# A minibinder against a bacterial transglycosylase SLT domain protein

The target is a bacterial protein containing a transglycosylase SLT domain. Its site combines exposed loops with helical surfaces bearing hydrophobic and positively charged side chains.

Target sequence: MNKVTLRNLITSVLKELNLHSDNAVNLLMGTAAQESHLGKYRKQIGGGPALGIFQMEPATFNDIVNNYLRYKPALVVKIERVAHVSRFKAEDIENNDLLAICMARVHYLRVREAIPSDLDGWARYWKRYYNTPLGKGTEEEFIANYKRLVG

Starting 72-residue binder: MTYLEKFLELFAKVYPKQYEEFLKNHVYDTPESLAESLSPYIKNPLTEEEKELQKLMMKFDQEEYEELKKKR

Predicted starting complex, target first:
Amino acid sequence: MNKVTLRNLITSVLKELNLHSDNAVNLLMGTAAQESHLGKYRKQIGGGPALGIFQMEPATFNDIVNNYLRYKPALVVKIERVAHVSRFKAEDIENNDLLAICMARVHYLRVREAIPSDLDGWARYWKRYYNTPLGKGTEEEFIANYKRLVG
Amino acid sequence: MTYLEKFLELFAKVYPKQYEEFLKNHVYDTPESLAESLSPYIKNPLTEEEKELQKLMMKFDQEEYEELKKKR
Repeated sequence: MNKVTLRNLITSVLKELNLHSDNAVNLLMGTAAQESHLGKYRKQIGGGPALGIFQMEPATFNDIVNNYLRYKPALVVKIERVAHVSRFKAEDIENNDLLAICMARVHYLRVREAIPSDLDGWARYWKRYYNTPLGKGTEEEFIANYKRLVG
Repeated sequence: MTYLEKFLELFAKVYPKQYEEFLKNHVYDTPESLAESLSPYIKNPLTEEEKELQKLMMKFDQEEYEELKKKR
């Protein structure tokens, strides 16, 4: 996906959720750049379970639904309206970029740390809380992909 | 004071360092988005103030839900 188009889509979705900030938009742009090269692919390369422009696993999606969104009826309604869904199905994030944006934003919302304000900060935040220490991705890769695809 | 305003005021008293860190970074467009981002700190409340914070958050979310239902 073109970087201007994706940035506008993320901005619009986050404003509809009332979860917008420039730092959140930039973090999600970097996450999409790292995970799928801005949606170049929407299935995990190599046949793993991750789906969509943010490469979220169904287990993570279902954890968000069952252990966070269950207790947030207002946020659920906002997501349903902006993503045009009536049920939360993990497989839908492969081809519904609006739902994928919502769920990636909510995944980061659950973190006990403010989103940083610079590229090095976004790389650390993504590595720690999205890819996790056990994941194969690196902060250096995130930075390189951000500079090449977003920057 | 609204439930949101009460939540933020009490949060600042209970978690002053975390509150200032979130404000200093200018990462939120609205008081609502700030309050949503602070919810992880009160998921499992232990003190009476933390329990009150959780109650205020639930009341704020319920108010917003009722407003959203009106706007079909």

All structures and binding effects here are computed, not measured. Each mutant is made from and compared with the reference, the best design so far. Mutations carry forward only where stated.

## Helices 3 and 4 and the loop before them

Q: Binder Asp29 hydrogen-bonds to target His20, and binder Tyr65 covers target Pro73, Ala74 and Val77. With D29H and Y65D, is predicted binding stronger or weaker?

A: Far weaker, and the binder cannot be placed reliably. Aspartate probably suits that nonpolar patch poorly, though either mutation could be responsible.

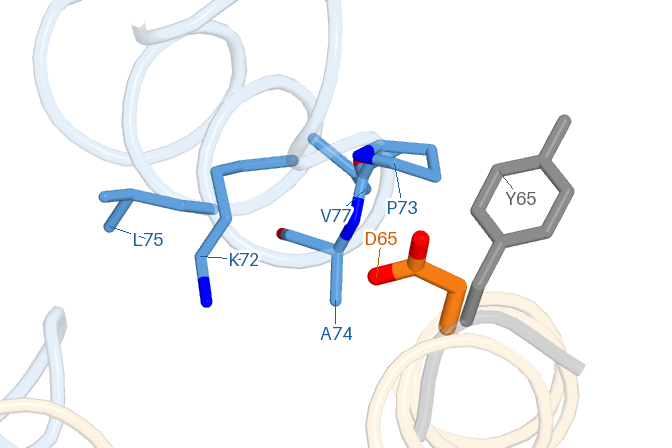
Y65D overlaid on the reference pose, with the old side chain gray, the new one orange and target residues, including Pro73, Ala74 and Val77, blue. Throughout, dashed lines are the polar contacts of just the one model drawn; the description keeps to bonds found in a majority of the models.

Q: Binder Glu36 touches target Leu19 and forms a salt bridge with target Lys72, which binder Met57 only grazes. Would E36Y and M57F be worth keeping?

A: Yes, predicted binding improves, and this becomes the reference. Tyr36 meets target Leu19, Leu75 and Leu109, while Phe57 lies against target Lys72. The added nonpolar contact plausibly outweighs losing the salt bridge and a hydrogen bond to target Tyr68, but neither mutation earns separate credit.

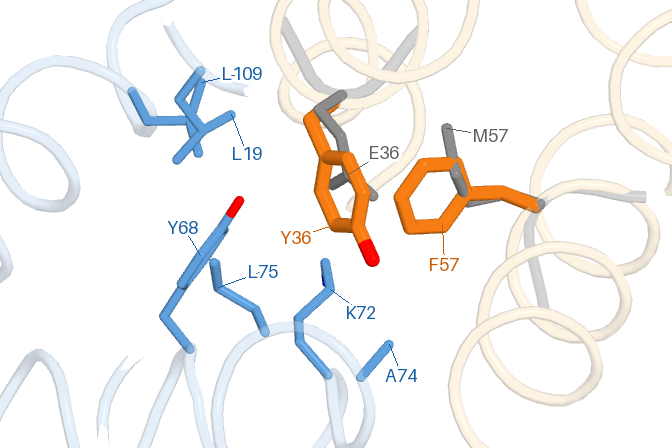
E36Y and M57F beside target Leu19, Lys72, Leu75 and Leu109.

Q: Binder Ser33 brushes target Asn18, Leu19 and His20, while binder Glu64 touches target Ala74 and pairs with target Lys78. S33R with E64D would impair recognition: true?

A: True, modelled recognition is greatly impaired, and no dependable pose emerges. Arginine may crowd the target loop, or the shorter aspartate may miss the lysine.

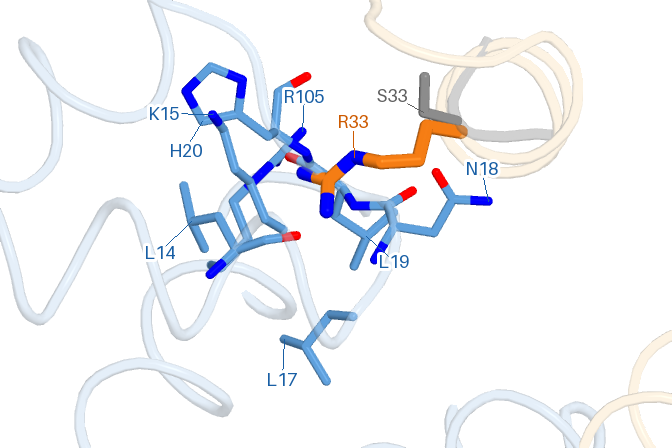
S33R overlaid on the reference pose, near target Asn18, Leu19 and His20.

Q: Binder Tyr36 sits among target Leu19, Leu75 and Leu109. Does Y36T enhance affinity?

A: No, predicted affinity is greatly diminished. Thr36 keeps target Leu19 and Leu109 but misses Leu75, and binder Asp61 loses its hydrogen bond to the backbone of target Ala74. Threonine seems too short to span the patch.

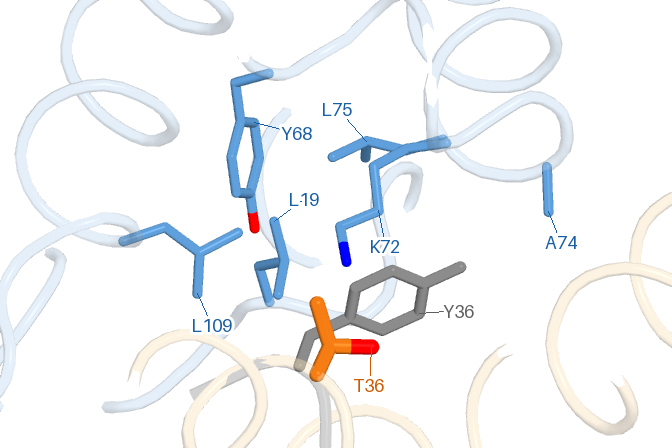
Y36T among target Leu19, Leu75 and Leu109.

Q: Binder Asp29, in the loop, rests against target His20 and hydrogen-bonds to it. Would D29N make binding worse or better?

A: Better, by prediction, so D29N joins the reference. Asn29 only skims target His20 and Ser21, and binder Tyr36 loses target Leu19. Removing the charge may help, but the contacts do not explain the gain.

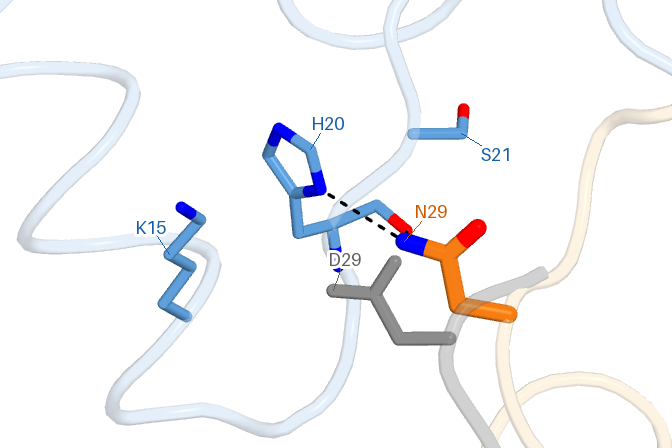
D29N near target Lys15, His20 and Ser21.

## The face of helix 3

Q: Binder Tyr36 now touches target Lys72, Leu75 and Leu109, and binder Ser37 grazes target Arg105, Leu109 and Val111. With Y36F and S37D, is binding stronger or weaker?

A: Weaker, as modelled. Asp37 gains a salt bridge to target Arg105, but Phe36 touches only target Leu19, and binder Tyr41 loses its hydrogen bond to target Arg112. The new charge pair apparently cannot offset the losses.

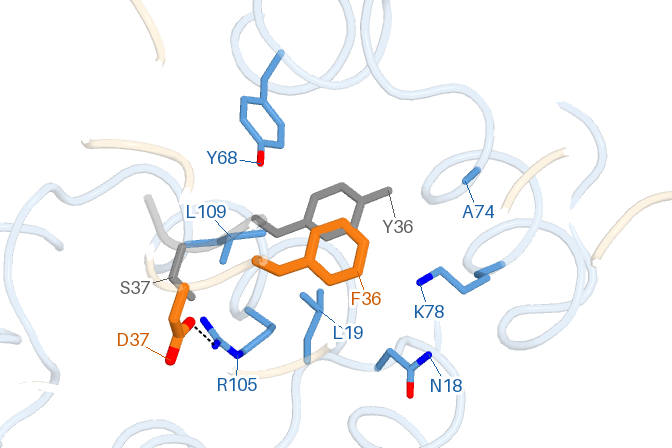
Y36F and S37D near target Leu19, Arg105 and Leu109.

Q: Binder Ser33 lightly touches target Asn18 and Leu19, and binder Ser37 skims target Arg105, Leu109 and Val111. Would S33V and S37W be worth adopting?

A: No, predicted binding declines sharply. The binder takes a different pose, with Val33 on target Asn8 and Leu9, and Trp37 against a patch including target Leu9, Val13 and Leu98. The original interface may lack room for the bulkier pair.

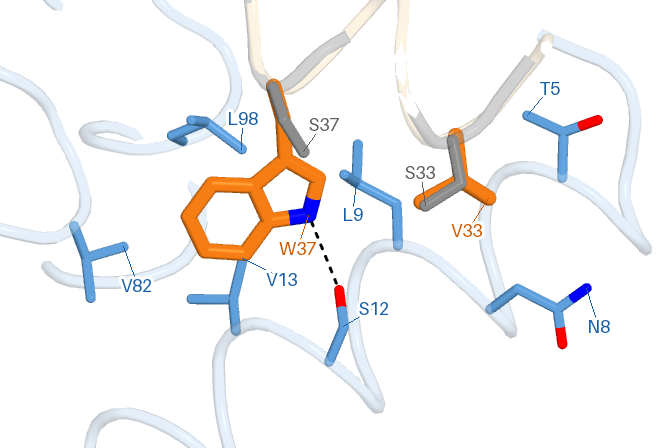
S33V and S37W, with the old binder overlaid on the new pose, near target Asn8, Leu9 and Val13.

Q: Y36F alone removes the hydroxyl from binder Tyr36, which contacts target Lys72, Leu75 and Leu109. This would impair recognition: true?

A: True, computed recognition is impaired. Phe36 retains target Lys72 and Leu109 but loses Leu75. The hydroxyl may add reach or help seat the ring.

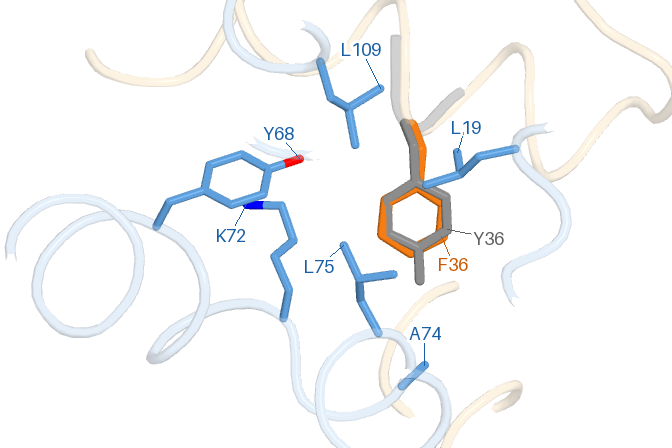
Y36F beside target Lys72, Leu75 and Leu109.

## Helices 2 and 4

Q: Binder Asn25 touches target Ala114 and bonds through its backbone to target Asn23, while binder Gln62 grazes target Pro73. Does N25F with Q62I enhance affinity?

A: No, predicted affinity is comparable, and the reference stays. Phe25 spreads over target Ala114, Pro116 and Ser117 without the hydrogen bond, and Ile62 makes no lasting contact. Gains and losses may cancel.

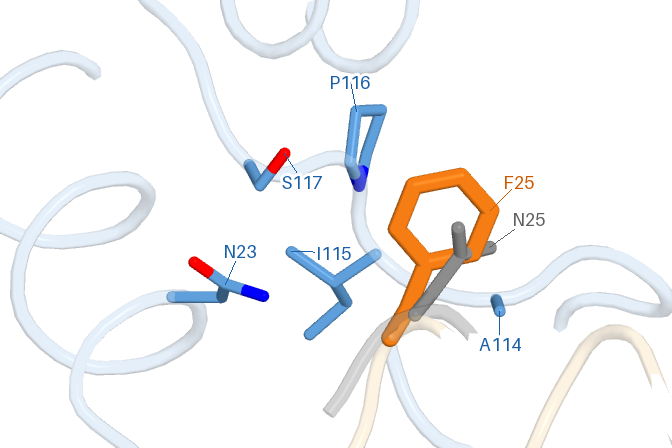
N25F near target Asn23, Ala114, Pro116 and Ser117.

Q: Binder Phe22 lies against target Glu113 and Ala114, while binder His26 has no steady partner. Would F22Q and H26T make binding worse or better?

A: Far worse, in the prediction. Gln22 keeps only target Ala114, and Thr26 also finds no partner. Losing the aromatic cover is a plausible cause, though threonine could also alter the binder's loop.

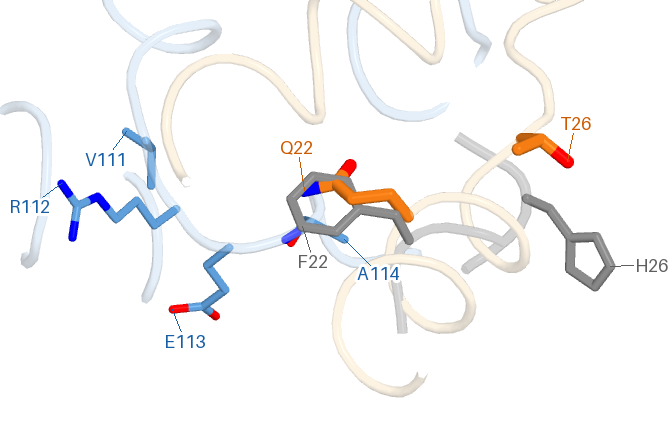
F22Q and H26T with target Arg112, Glu113 and Ala114.

Q: Binder Leu68 nestles against target Ala74, Val77 and Lys78, and its backbone bonds to target Arg81. With L68E, is binding stronger or weaker?

A: Far weaker, as computed. The pose shifts, Glu68 meets target Lys3 instead, and hydrogen bonds to target Asn23 and Ala74 disappear. Despite the positive charges nearby, this spot probably needs a nonpolar side chain.

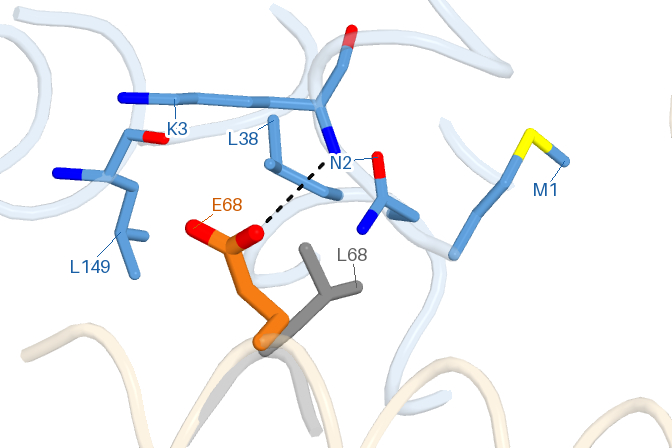
L68E, with the old binder overlaid on the new pose, near target Met1, Asn2 and Lys3.

## The central loop and surrounding helices

Q: Binder Tyr28 has no consistent target contact, and binder Ser33 just reaches target Asn18 and Leu19. Would Y28S and S33G be worth keeping?

A: Yes, predicted binding improves, and both enter the reference. The new residues touch the target only lightly, but binder His26 and Asn29 gain backbone hydrogen bonds to target Ser21 and His20, respectively. Together, the smaller residues may let the two loops settle closer.

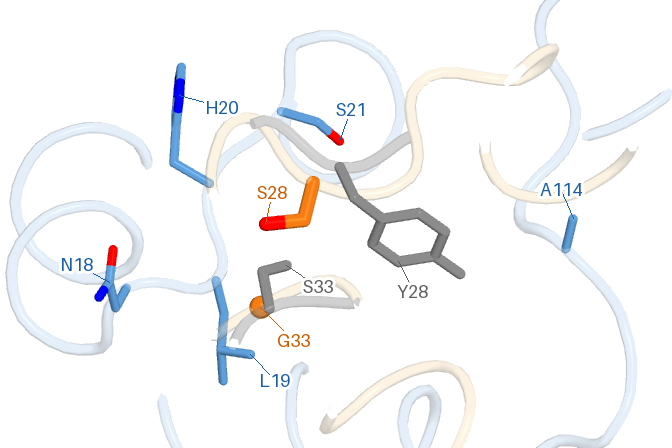
Y28S and S33G beside target Asn18, Leu19, His20 and Ser21.

Q: Binder Phe22 covers target Glu113 and Ala114, and binder Leu68 meets target Ala74, Val77, Lys78 and Arg81. F22M with L68F would impair recognition: true?

A: True, modelled recognition suffers. Met22 loses target Glu113. Phe68 leans on target Val77, Lys78 and Arg81, giving up Ala74 and the backbone hydrogen bond. Both replacements are hydrophobic, so shape probably matters at one position or both.

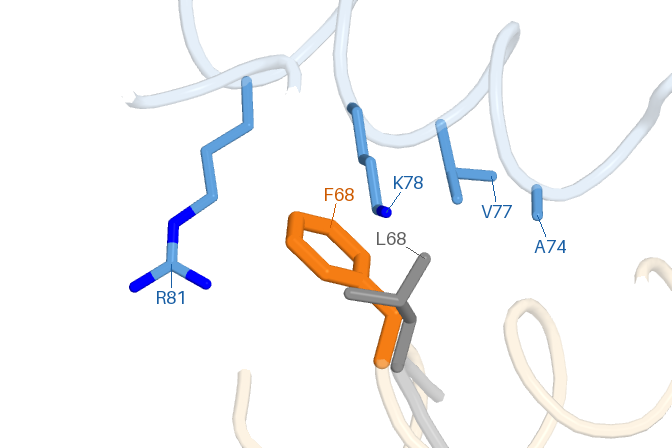
L68F beside target Ala74, Val77, Lys78 and Arg81.

Q: Binder Asn29 hydrogen-bonds to target His20. Binder Asp61 lies along target Lys72, Pro73 and Ala74, bonding to the alanine's backbone. Does N29R with D61T enhance affinity?

A: No, expected affinity is greatly diminished, and the pose becomes uncertain. Either mutation could disrupt hydrogen bonds that depend on side-chain length and geometry.

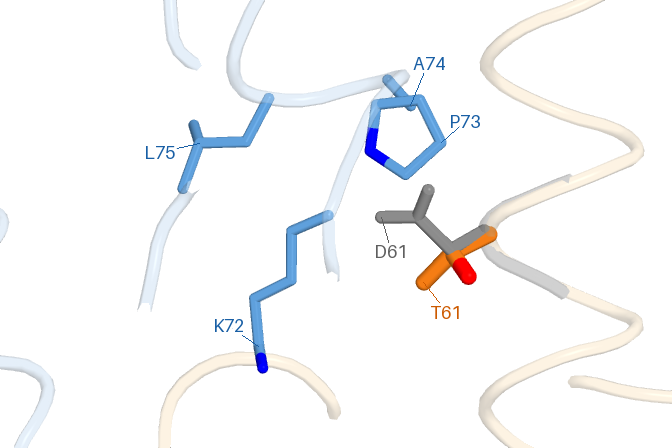
D61T overlaid on the reference pose, near target Lys72, Pro73 and Ala74.

Q: Binder Ser28 skims target Asn18 through Ser21, and binder Leu68 fits against target Ala74, Val77 and Lys78. Would S28T and L68W make binding worse or better?

A: Far worse, as modelled. Thr28 contacts target Leu19, Trp68 touches only target Val77 and Arg81, and binder Asp61 lets go of target Ala74. The large ring may disturb how helix 4 sits, although its effect is not isolated.

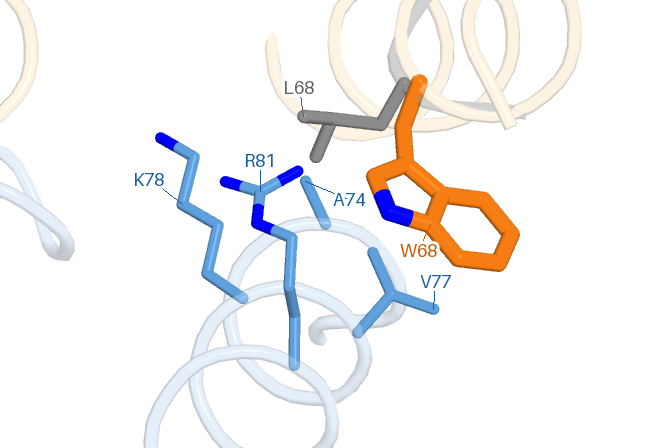
L68W beside target Ala74, Val77, Lys78 and Arg81.

Q: Binder Thr30 hydrogen-bonds to both the backbone and side chain of target Asn18. With T30L, is binding stronger or weaker?

A: Far weaker, by prediction. Leu30 finds no stable contact, the pose shifts, and binder His26 and Val27 lose their bonds to target Ser21. Threonine's hydroxyl, which leucine lacks, probably anchors the loop.

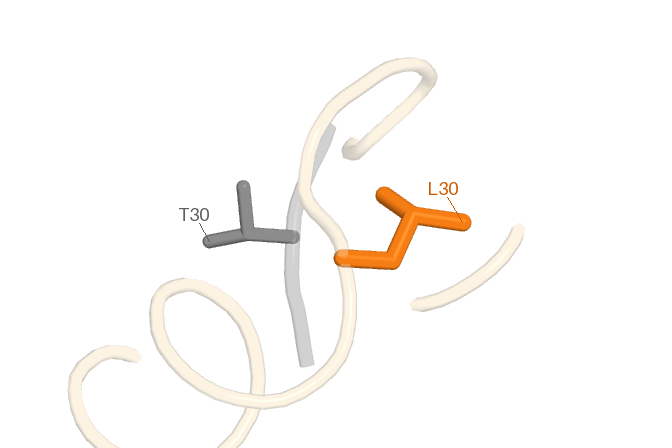
T30L, with the old binder overlaid on the new pose and no target residue close enough to draw.

## The whole interface

The best design carries Y28S, D29N, S33G, E36Y and M57F. It is predicted to bind far better than the start, with a confidently modelled interface.

Final sequence: MTYLEKFLELFAKVYPKQYEEFLKNHVSNTPEGLAYSLSPYIKNPLTEEEKELQKLFMKFDQEEYEELKKKR

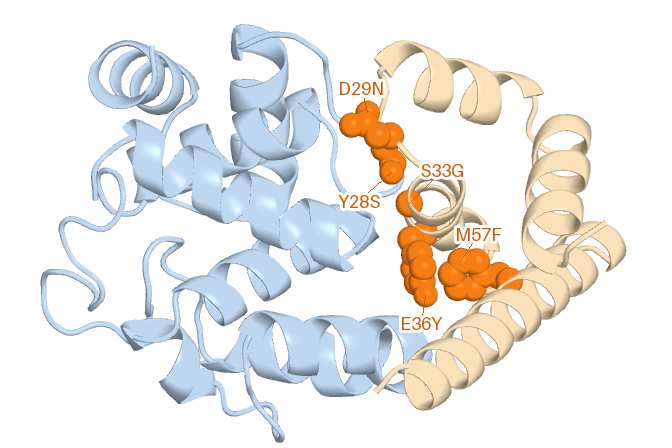
The final complex, with the target pale blue, the binder pale orange and side chains that differ from the start as orange spheres.

In the binder's helices, the predictions favor tyrosine over phenylalanine or threonine at 36, facing the target's leucines, and leucine at 68, facing target Ala74 and Val77. Paired mutations lend less direct support to aromatic binder residues Phe22, Phe57 and Tyr65, and to Asp61 and Glu64 as polar partners of the target helix. Binder Pro40 and Tyr41 hold target Arg112 but are untested.

Along target Asn18 to Ser21, the predictions favor a close, hydrogen-bonded binder loop, with neutral Asn29, hydroxyl-bearing Thr30 and the small pair Ser28 and Gly33. They disfavor leucine at binder position 30, negative charge at 68 and, on paired evidence only, aromatic rings at 68 or extra bulk around 33 and 37.